Shaping an antibody against a bacterial thioesterase domain

How does an antibody cover a surface where greasy and charged side chains lie side by side? This site, on a thioesterase domain-containing protein from Pseudomonadota, mixes methionine, valine and leucine with lysine, arginine and aspartate, mostly along beta strands. Shielding the first group from water is generally favourable, while burying the second is costly without polar partners.

Target sequence: MKADEINQFLKQAFSGGQPPVVEAADGQTARCRIAYHPHQIRPGGTLSGPTMMALADTAAYALVLSAIGFQPLAVTTNLSIHFMRKPKPKDLIADVRMMKLGKSLAVMDVAIHSDGEEDLVAHSVVTYSIPPQSHGEQTGAA

Starting antibody Fv: VH: QVQLVQSGAEVKKPGASVKVSCKASGYTLTGYYLHWVRQAPGQGLEWMGYIRSEFGVTKYNEKFRGKATMTSDTSASTAYMELSSLRSDDTAVYYCARNDPGDLAFAYWGQGTTVTVSS VL: DIVMTQSPSTLSASVGDRVTITCKASQDIFDVLAWYQQKPGKAPKLLISDADDLESGVPSRFSGSGSGTEFTLTISSLQPDDFATYFCQQLFNMTGTFGQGTKLEIK

Co-folded model of the target and the binder:
């Protein structure tokens, strides 16, 4: 799927607020952005730990969709995150790289930084499970 | 061609420290995970941890936390693993290893560095 | 922590034999399992990734199978060059736990 198609799907699937925006996706890498909003209900707004975990997860999913096409049944099976620095009051950027695209798993490396900053705010490894038919083959087609 | 070339054998006394190097060629160190693996004489392979050198992110097998310190110098394309407070049971061959693109398995290995700890 | 239990620890066989080495994971690791061959004084050599994907340049007499928690390395017709120690490794969750190894010896 292309970035615009992924953004359209995420907009439909995201039930509250704005989903992260996919700026680029080519099946091996992706870039996503979440806009800075000081949220009045939550400390830190869009800069919180839970927000960065959601950004990492959604950005990884966007890369899966760009690599294998539309797959709504792909699910996160593991997410680990290392919070390294306090974010600046700016947009958050997630840069994602495909580490492994196997028969049943995609493993992705996610680097999160404040917009315009080189130093990381967080680093994550995200694993998605892929249903058996995700690679364009039907059951029994083999 | 991807190559991992490690520093030479070391003989140390108990209580000393040692720093093993792993120089990468044929790729940039910043794009990959570099793993360290230990093999004591006549024993199996033990995963020690990895470094994501571009970001300085490390993950240690808990057995080696506090014993091993993994670092890198991206300008020299070299990773390091330092062992502190050496004991005789730290005597082993230490390997660096890297995954193949698109795979997690260790397709590339350094030649190994023998560290001997004896009085 | 994921524990990898490899069996047998030692296997004696003759040239031409079919041999099987088993690796069991303490939890579901999907297909994220590798097999390595190691000869004395040498670094390990990757044979198989993703449980059943034969690495380039590895002889076709080597094969892997399994998923989930049980995995098998098979050598269909043992050659003199195959006497070595074999290790499985899981890489699920980016932890690189190895099995204890299987030494394959000439009978």
């Amino acid at each position: 799927m292309k970035a615009d198609e992924i953004n359209q799907f995420l907009k439909q699937a995201f039930s509250g607020g704005q989903p992260p925006v996919v700026e680029a996706a080519d099946g091996q890498t992706a870039r996503c952005r979440i806009a800075y909003h000081p949220h009045q209900i939550r400390p830190g707004g869009t800069l919180s730990g839970p927000t960065m975990m959601a950004l990492a997860d959604t950005a990884a999913y966007a890369l899966v969709l760009s690599a294998i096409g539309f797959q709504p049944l792909a699910v996160t099976t593991n997410l680990s995150i290392h919070f390294m620095r306090k974010p600046k009051p700016k947009d958050l950027i997630a840069d994602v790289r495909m580490m492994k695209l196997g028969k049943s798993l995609a493993v992705m490396d996610v680097a999160i930084h404040s917009d315009g900053e080189e130093d990381l705010v967080a680093h994550s490894v995200v694993t998605y499970s892929i249903p058996p038919q995700s690679h364009g083959e039907q059951t029994g087609a083999a | 061609q991807v190559q991992l070339v490690q520093s030479g054998a070391e003989v140390k006394k108990p209580g000393a420290s040692v720093k093993v190097s792993c120089k990468a060629s044929g790729y940039t160190l910043t794009g990959y995970y570099l793993h360290w693996v230990r093999q004591a004489p006549g024993q199996g392979l033990e995963w020690m941890g990895y470094i994501r050198s571009e970001f300085g992110v490390t993950k240690y097998n808990e057995k080696f936390r506090g014993k091993a310190t993994m670092t890198s110098d991206t300008s020299a394309s070299t990773a390091y693993m330092e062992l502190s407070s050496l004991r005789s049971d730290d005597t082993a061959v230490y390997y660096c290893a890297r995954n193949d693109p698109g795979d997690l398995a260790f397709a590339y290995w350094g030649q190994g560095t023998t560290v001997t700890v004896s009085s | 922590d994921i524990v990898m239990t490899q069996s047998p620890s030692t296997l004696s066989a003759s040239v031409g034999d079919r041999v099987t080495i088993t690796c069991k994971a303490s939890q579901d690791i999907f297909d994220v399992l590798a097999w390595y061959q190691q000869k004395p004084g040498k670094a390990p050599k990757l044979l198989i990734s993703d449980a059943d994907d034969l690495e380039s340049g590895v002889p076709s007499r080597f094969s892997g199978s399994g998923s989930g928690t049980e995995f098998t390395l098979t050598i269909s017709s043992l050659q003199p060059d195959d006497f070595a120690t074999y290790f499985c490794q899981q890489l699920f969750n980016m932890t690189g736990t190895f099995g204890q190894g299987t030494k394959l010896e000439i009978k």

All structures and outcomes here come from computation rather than measurement. Numbering is sequential along each chain. Antibody residues are marked VH or VL, and unmarked residues belong to the target. Each mutant is made from, and compared with, the working design, meaning the best so far.

1. How would VH Arg52Leu + VH Phe55Tyr alter the interaction with the target? Result: It is predicted to strengthen, and this mutant becomes the working design. In CDR-H2, VH Arg52 forms a salt bridge with Asp109 but also sits near the positive Arg97. Leucine gives up the bridge and rests against His123, while the tyrosine keeps phenylalanine's contacts with Ala111 and Leu120. Relief of charge repulsion is a plausible reason, although neither change is tested alone.

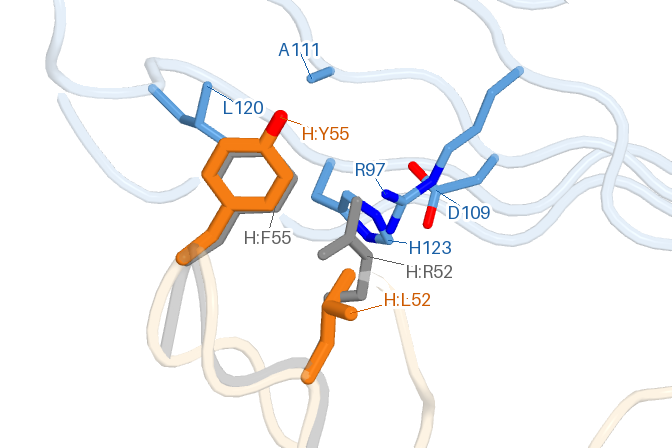
VH Arg52Leu + VH Phe55Tyr, with old side chains gray, new ones orange, and target Arg97, Asp109, Ala111, Leu120 and His123 blue. Dashes in these pictures mark polar contacts in a single prediction; the discussion ignores those that don't recur across predictions.

2. Can VH Leu52Gly + VH Leu104Tyr be regarded as beneficial for engaging the target? Result: No, the pair is predicted to be severely detrimental and is dropped. VH Leu52 lies against His123, and VH Leu104 against Lys100 and Val107. The mutant cannot be placed reliably on the target, so a gap left by glycine and crowding by tyrosine are only guesses.

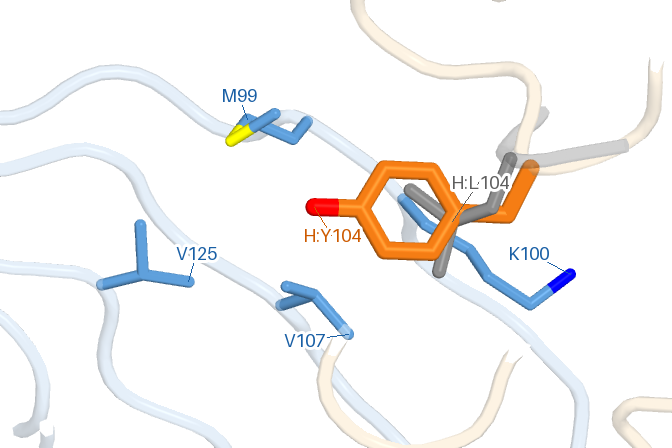
VH Leu104Tyr beside target Met99, Lys100, Val107 and Val125.

3. What verdict would you give VH Tyr55Phe + VH Thr58Lys + VH Asp100Glu + VL Phe30Ile? Result: Unfavourable; predicted binding falls sharply, and the working design stands. VL Ile30 still touches Leu105 but misses Ser129, which the larger ring reaches. VH Phe55 keeps its hydrophobic partners, and VH Lys58 and VH Glu100 make no lasting contact. The lost ring or the lost tyrosine hydroxyl may matter, but the contacts hardly explain so large a fall.

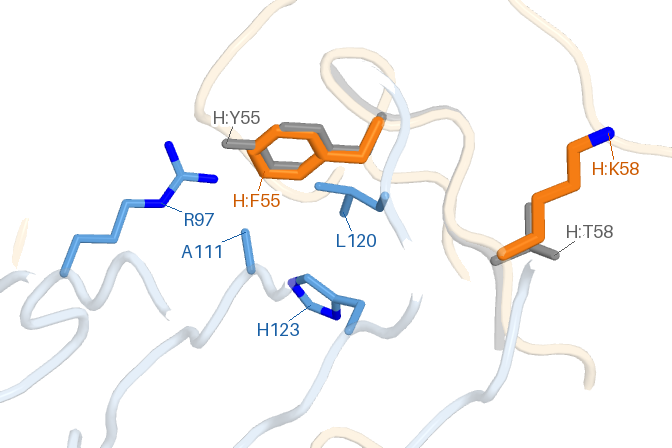
VH Tyr55Phe + VH Thr58Lys with target Arg97, Ala111, Leu120 and His123.

4. Any binding penalty from VH Asp103Glu + VL Val32Met? Result: None; the prediction is a bonus, and both changes are kept. In CDR-H3, VH Asp103 only grazes Met99, whereas glutamate, one carbon longer, forms a salt bridge with Lys100. VL Met32 leans on Leu105 as valine does. The acid's extra reach probably helps, though methionine may contribute too.

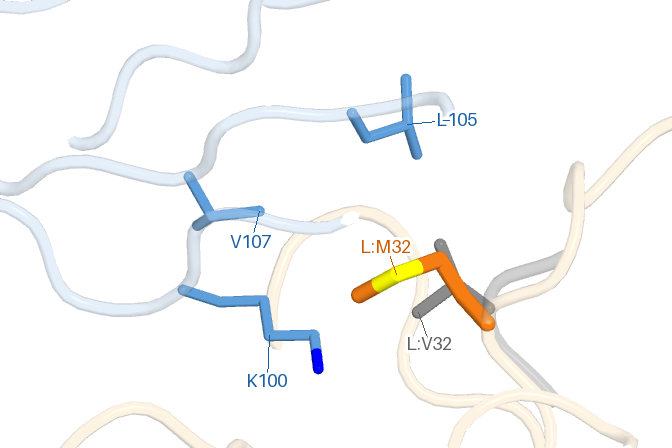
VL Val32Met near target Lys100, Leu105 and Val107.

5. How would VH Glu103Asp + VL Phe30Ile + VL Met32Val + VL Met94Leu affect the interaction? Result: It would weaken greatly in the model, so the mutant is discarded. The shorter acid loses its bridge to Lys100, VL Ile30 loses touch with Ser104, and VL position 94 shifts from Val107 to Val125. VL Val32 still meets Leu105. The backbone hydrogen bond from VH Gly31 to Arg97 also disappears, so several losses may add up.

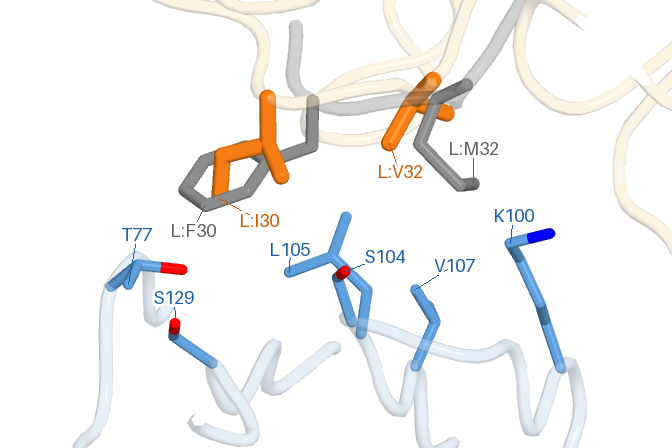
VL Phe30Ile + VL Met32Val among target Lys100, Ser104, Leu105 and Ser129.

6. Can VH Tyr55Phe + VH Gly102Leu be considered beneficial? Result: No, the model finds them detrimental, and neither is kept. Either ring touches Ala111, Leu120 and His123. VH Leu102 reaches Met98 and VL Met94 gains Val125, but VH Gly31 lets go of Arg97 and VL Asn93 of Asn78. Bulk in place of glycine may shift how the antibody sits.

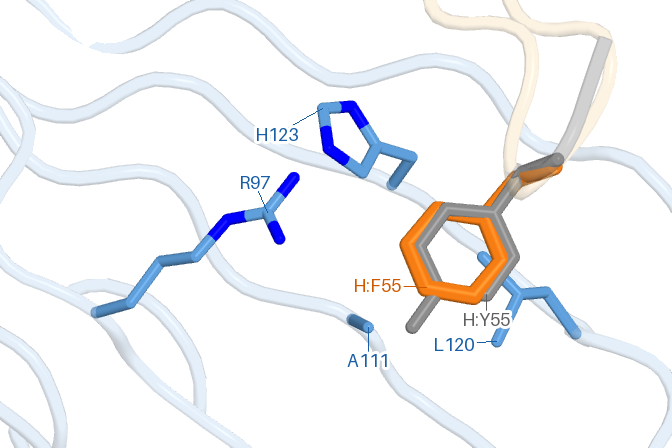
VH Tyr55Phe alongside target Arg97, Ala111, Leu120 and His123.

7. What is your verdict on VH Thr30Glu + VH Pro101Glu? Result: Neutral; computed binding is about flat, and the working design stays. Neither position holds a contact with the target before or after. The added negative charges presumably lie too far from its basic residues to help.

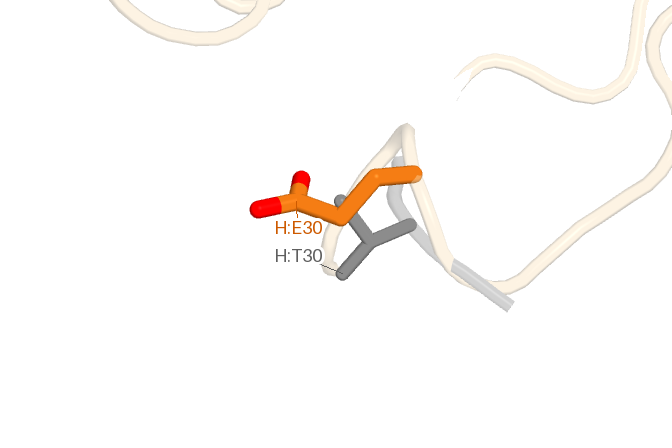
VH Thr30Glu, with no target residue close enough to draw.

8. Any binding penalty from VH Tyr50Ile + VH Tyr55Trp + VH Gly102Phe + VL Phe92Gln? Result: Yes, a heavy predicted penalty, and all are dropped. In the working design, VL Phe92 covers Leu105, VH Tyr55 meets Ala111, Leu120 and His123, and the other positions merely brush the target. No dependable complex emerges for the mutant. Crowding by larger rings and a polar amide facing Leu105 are possible causes.

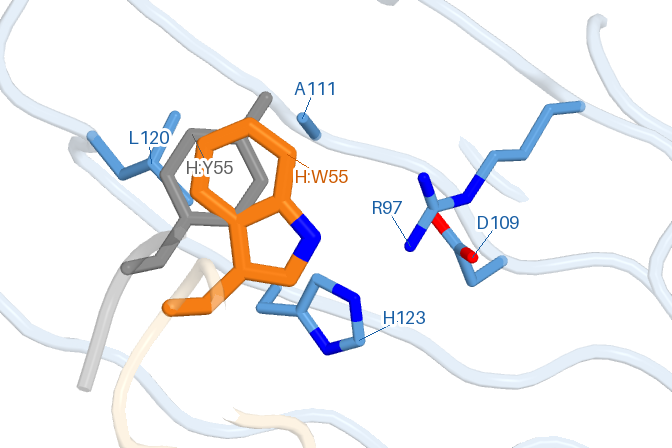
VH Tyr55Trp with target Arg97, Asp109, Ala111, Leu120 and His123.

9. What would VH Gly102Tyr + VH Glu103Asp + VL Glu55Gln + VL Asn93Asp do to the interaction? Result: They are expected to weaken it and are not carried forward. VH Tyr102 hydrogen-bonds to Gln28 and touches Met98, while VL Asp31 picks up a salt bridge with Lys100. However, VH Asp103 loses its own bridge, VL Asp93 loosens from Asn78, and VH Gly31 releases Arg97. VL position 55 stays out of contact. The losses apparently outweigh the gains.

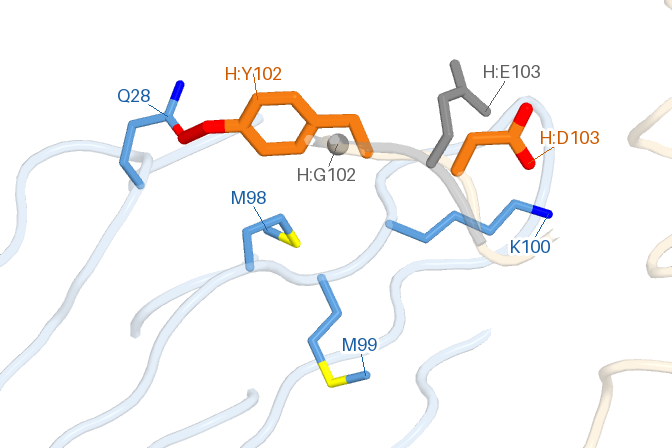
VH Gly102Tyr + VH Glu103Asp near target Gln28, Met98, Met99 and Lys100.

10. Can VH Tyr33His + VH Val57Tyr + VH Gly102Asp + VL Asp31Glu be called beneficial? Result: No, they are computed to be strongly detrimental, and the working design holds. VH Tyr57 adds His82 to valine's partners, Met84 and His123. VL Glu31 hydrogen-bonds to Ser104, and VH Asp102 only skims the surface. VH His33 stays on Met99 but lacks tyrosine's hydrogen bond to Asp109, which may leave that acid covered without a good partner.

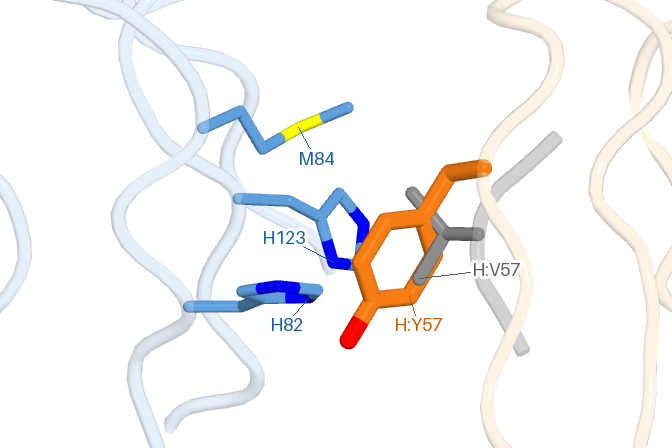
VH Val57Tyr beside target His82, Met84 and His123.

11. What verdict would you give VH Gly31Glu + VH Tyr55Ile? Result: Unfavourable; modelled binding goes down, and neither change is kept. VH Glu31 bonds to Arg97 through the backbone, as glycine does, and gains no salt bridge. VH Ile55 retains Leu120 and His123 but loses Ala111, suggesting that a short branched side chain covers this patch less well than tyrosine.

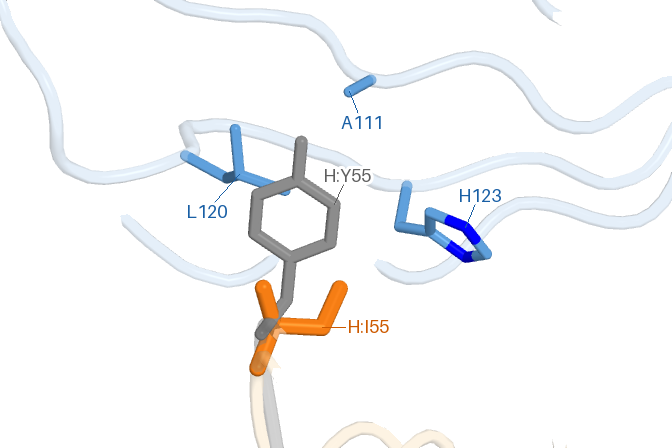
VH Tyr55Ile with target Ala111, Leu120 and His123.

12. Any penalty from VH Leu52Lys + VH Gly102Leu + VL Met32Val + VL Asn93Asp? Result: Yes, predicted binding suffers badly, and the mutant is set aside. The changes replace residues that touch His123, Leu105 and Asn78, and the new arrangement is too uncertain to read. Lysine at VH position 52 could restore the repulsion from Arg97 suspected for arginine.

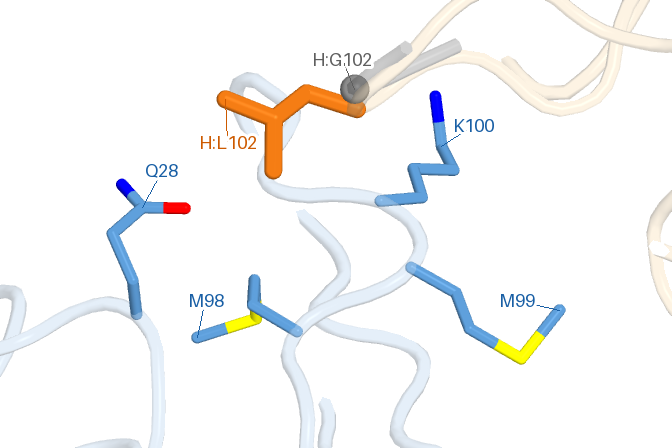
VH Gly102Leu near target Gln28, Met98, Met99 and Lys100.

13. How would VH Gly31Lys + VH Asn99Pro + VH Asp100Glu + VH Pro101Glu alter the interaction? Result: It is predicted to strengthen, and all these changes enter the working design. VH Lys31 preserves the backbone bond to Arg97, and the altered CDR-H3 positions remain without stable target contacts. Elsewhere, VH Tyr33 now nestles against Asp109. Moving the proline may reshape or stiffen the loop, but the contacts do not establish a cause.

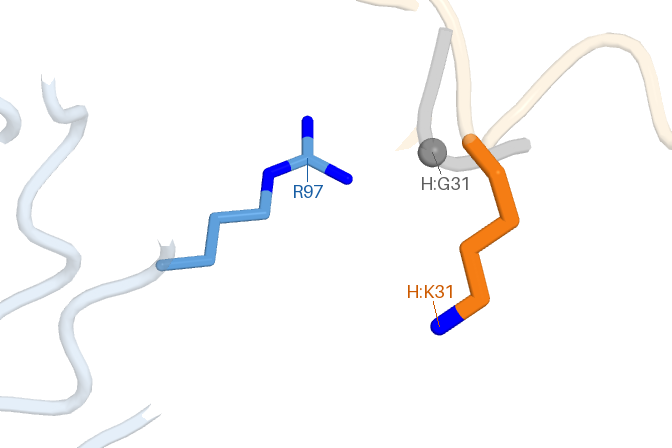
VH Gly31Lys beside target Arg97.

14. Can VH Tyr33Phe + VH Tyr55Val + VH Gly102Ala + VL Asp50Glu be regarded as beneficial? Result: No, the predicted loss is large, and none is adopted. Lacking a hydroxyl, VH Phe33 keeps Met99 but loses Asp109. VH Val55 misses Ala111, VL Asn93 leaves Asn78, and VL Met94 leaves Val107, while VH Ala102 stays marginal. VL Glu50 keeps the Lys100 bridge and adds hydrogen bonding with Lys103, seemingly too little to compensate.

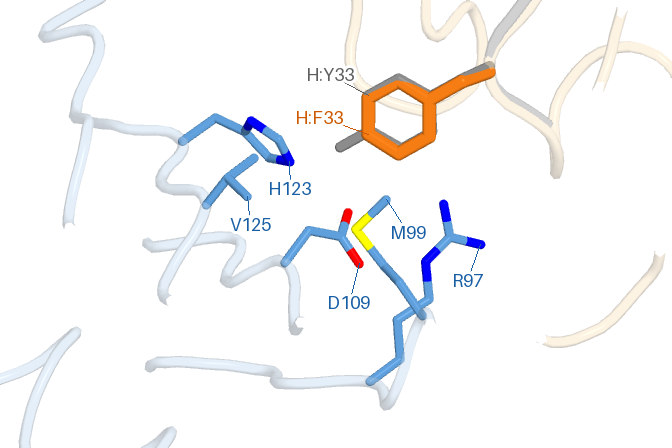
VH Tyr33Phe among target Arg97, Met99, Asp109, His123 and Val125.

15. What is your verdict on VH Tyr33Trp + VH Tyr55Ala? Result: Unfavourable; predicted binding declines, and the working design stands. Tryptophan spreads across Met99, Asp109, His123 and Val125 but makes no hydrogen bond to Asp109. Alanine touches His123 instead of Ala111 and Leu120, and VL Asn93 and VL Met94 again lose Asn78 and Val107. Broader packing by tryptophan appears unable to make up the difference.

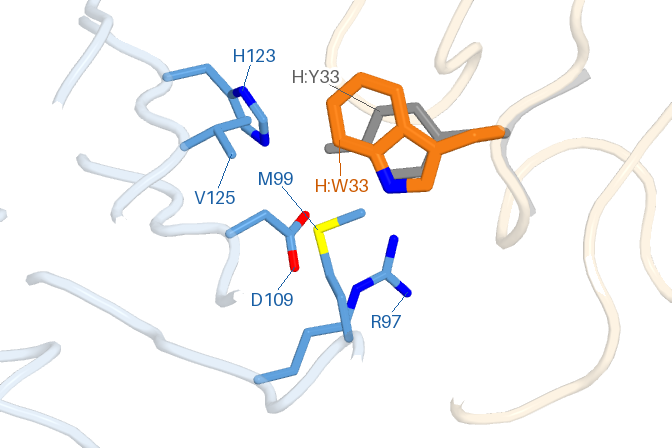
VH Tyr33Trp with target Arg97, Met99, Asp109, His123 and Val125.

The best design overall is mutant 13, predicted to bind far better than the start, with a confidently modelled interface. It carries VH Gly31Lys + VH Arg52Leu + VH Phe55Tyr + VH Asn99Pro + VH Asp100Glu + VH Pro101Glu + VH Asp103Glu + VL Val32Met.

Final sequence: VH: QVQLVQSGAEVKKPGASVKVSCKASGYTLTKYYLHWVRQAPGQGLEWMGYILSEYGVTKYNEKFRGKATMTSDTSASTAYMELSSLRSDDTAVYYCARPEEGELAFAYWGQGTTVTVSS VL: DIVMTQSPSTLSASVGDRVTITCKASQDIFDMLAWYQQKPGKAPKLLISDADDLESGVPSRFSGSGSGTEFTLTISSLQPDDFATYFCQQLFNMTGTFGQGTKLEIK

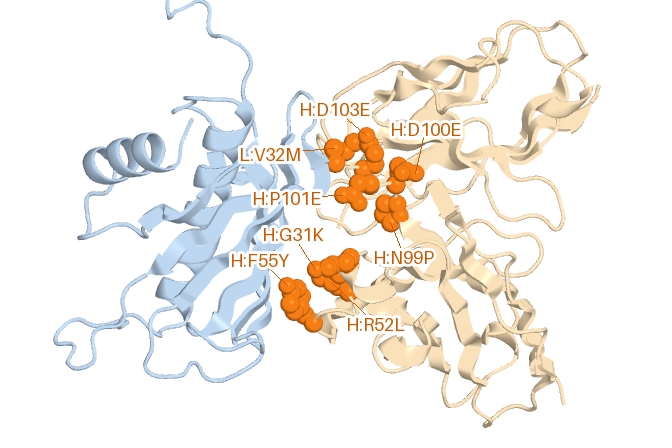
The final complex, with the target pale blue, the antibody pale orange and side chains that differ from the start as orange spheres.

What does this target want from a binder? Since changes always come in groups, preferences at single positions are inferences. The predictions favour hydrophobic cover: VH Leu52 and VH Val57 around His123, VH Tyr55 over Ala111 and Leu120, VH Leu104 and VL Met94 on Val107, and VL Phe30, VL Met32 and VL Phe92 around Leu105. They also favour acids that reach the lysines, with VH Glu103 and VL Asp50 at Lys100 and VL Asp52 at Lys103. Hydrogen bonds complete the fit, from VH Tyr33 to Asp109, VL Asn93 to Asn78, and the backbone of VH position 31 to Arg97.

The predictions argue against a positive charge at VH position 52, a shorter acid at VH position 103, and replacing VH Tyr33, VH Tyr55, VH Gly102 or VL Phe30. In these models, new contacts at the edge of the site do not pay when established polar contacts are lost along the way.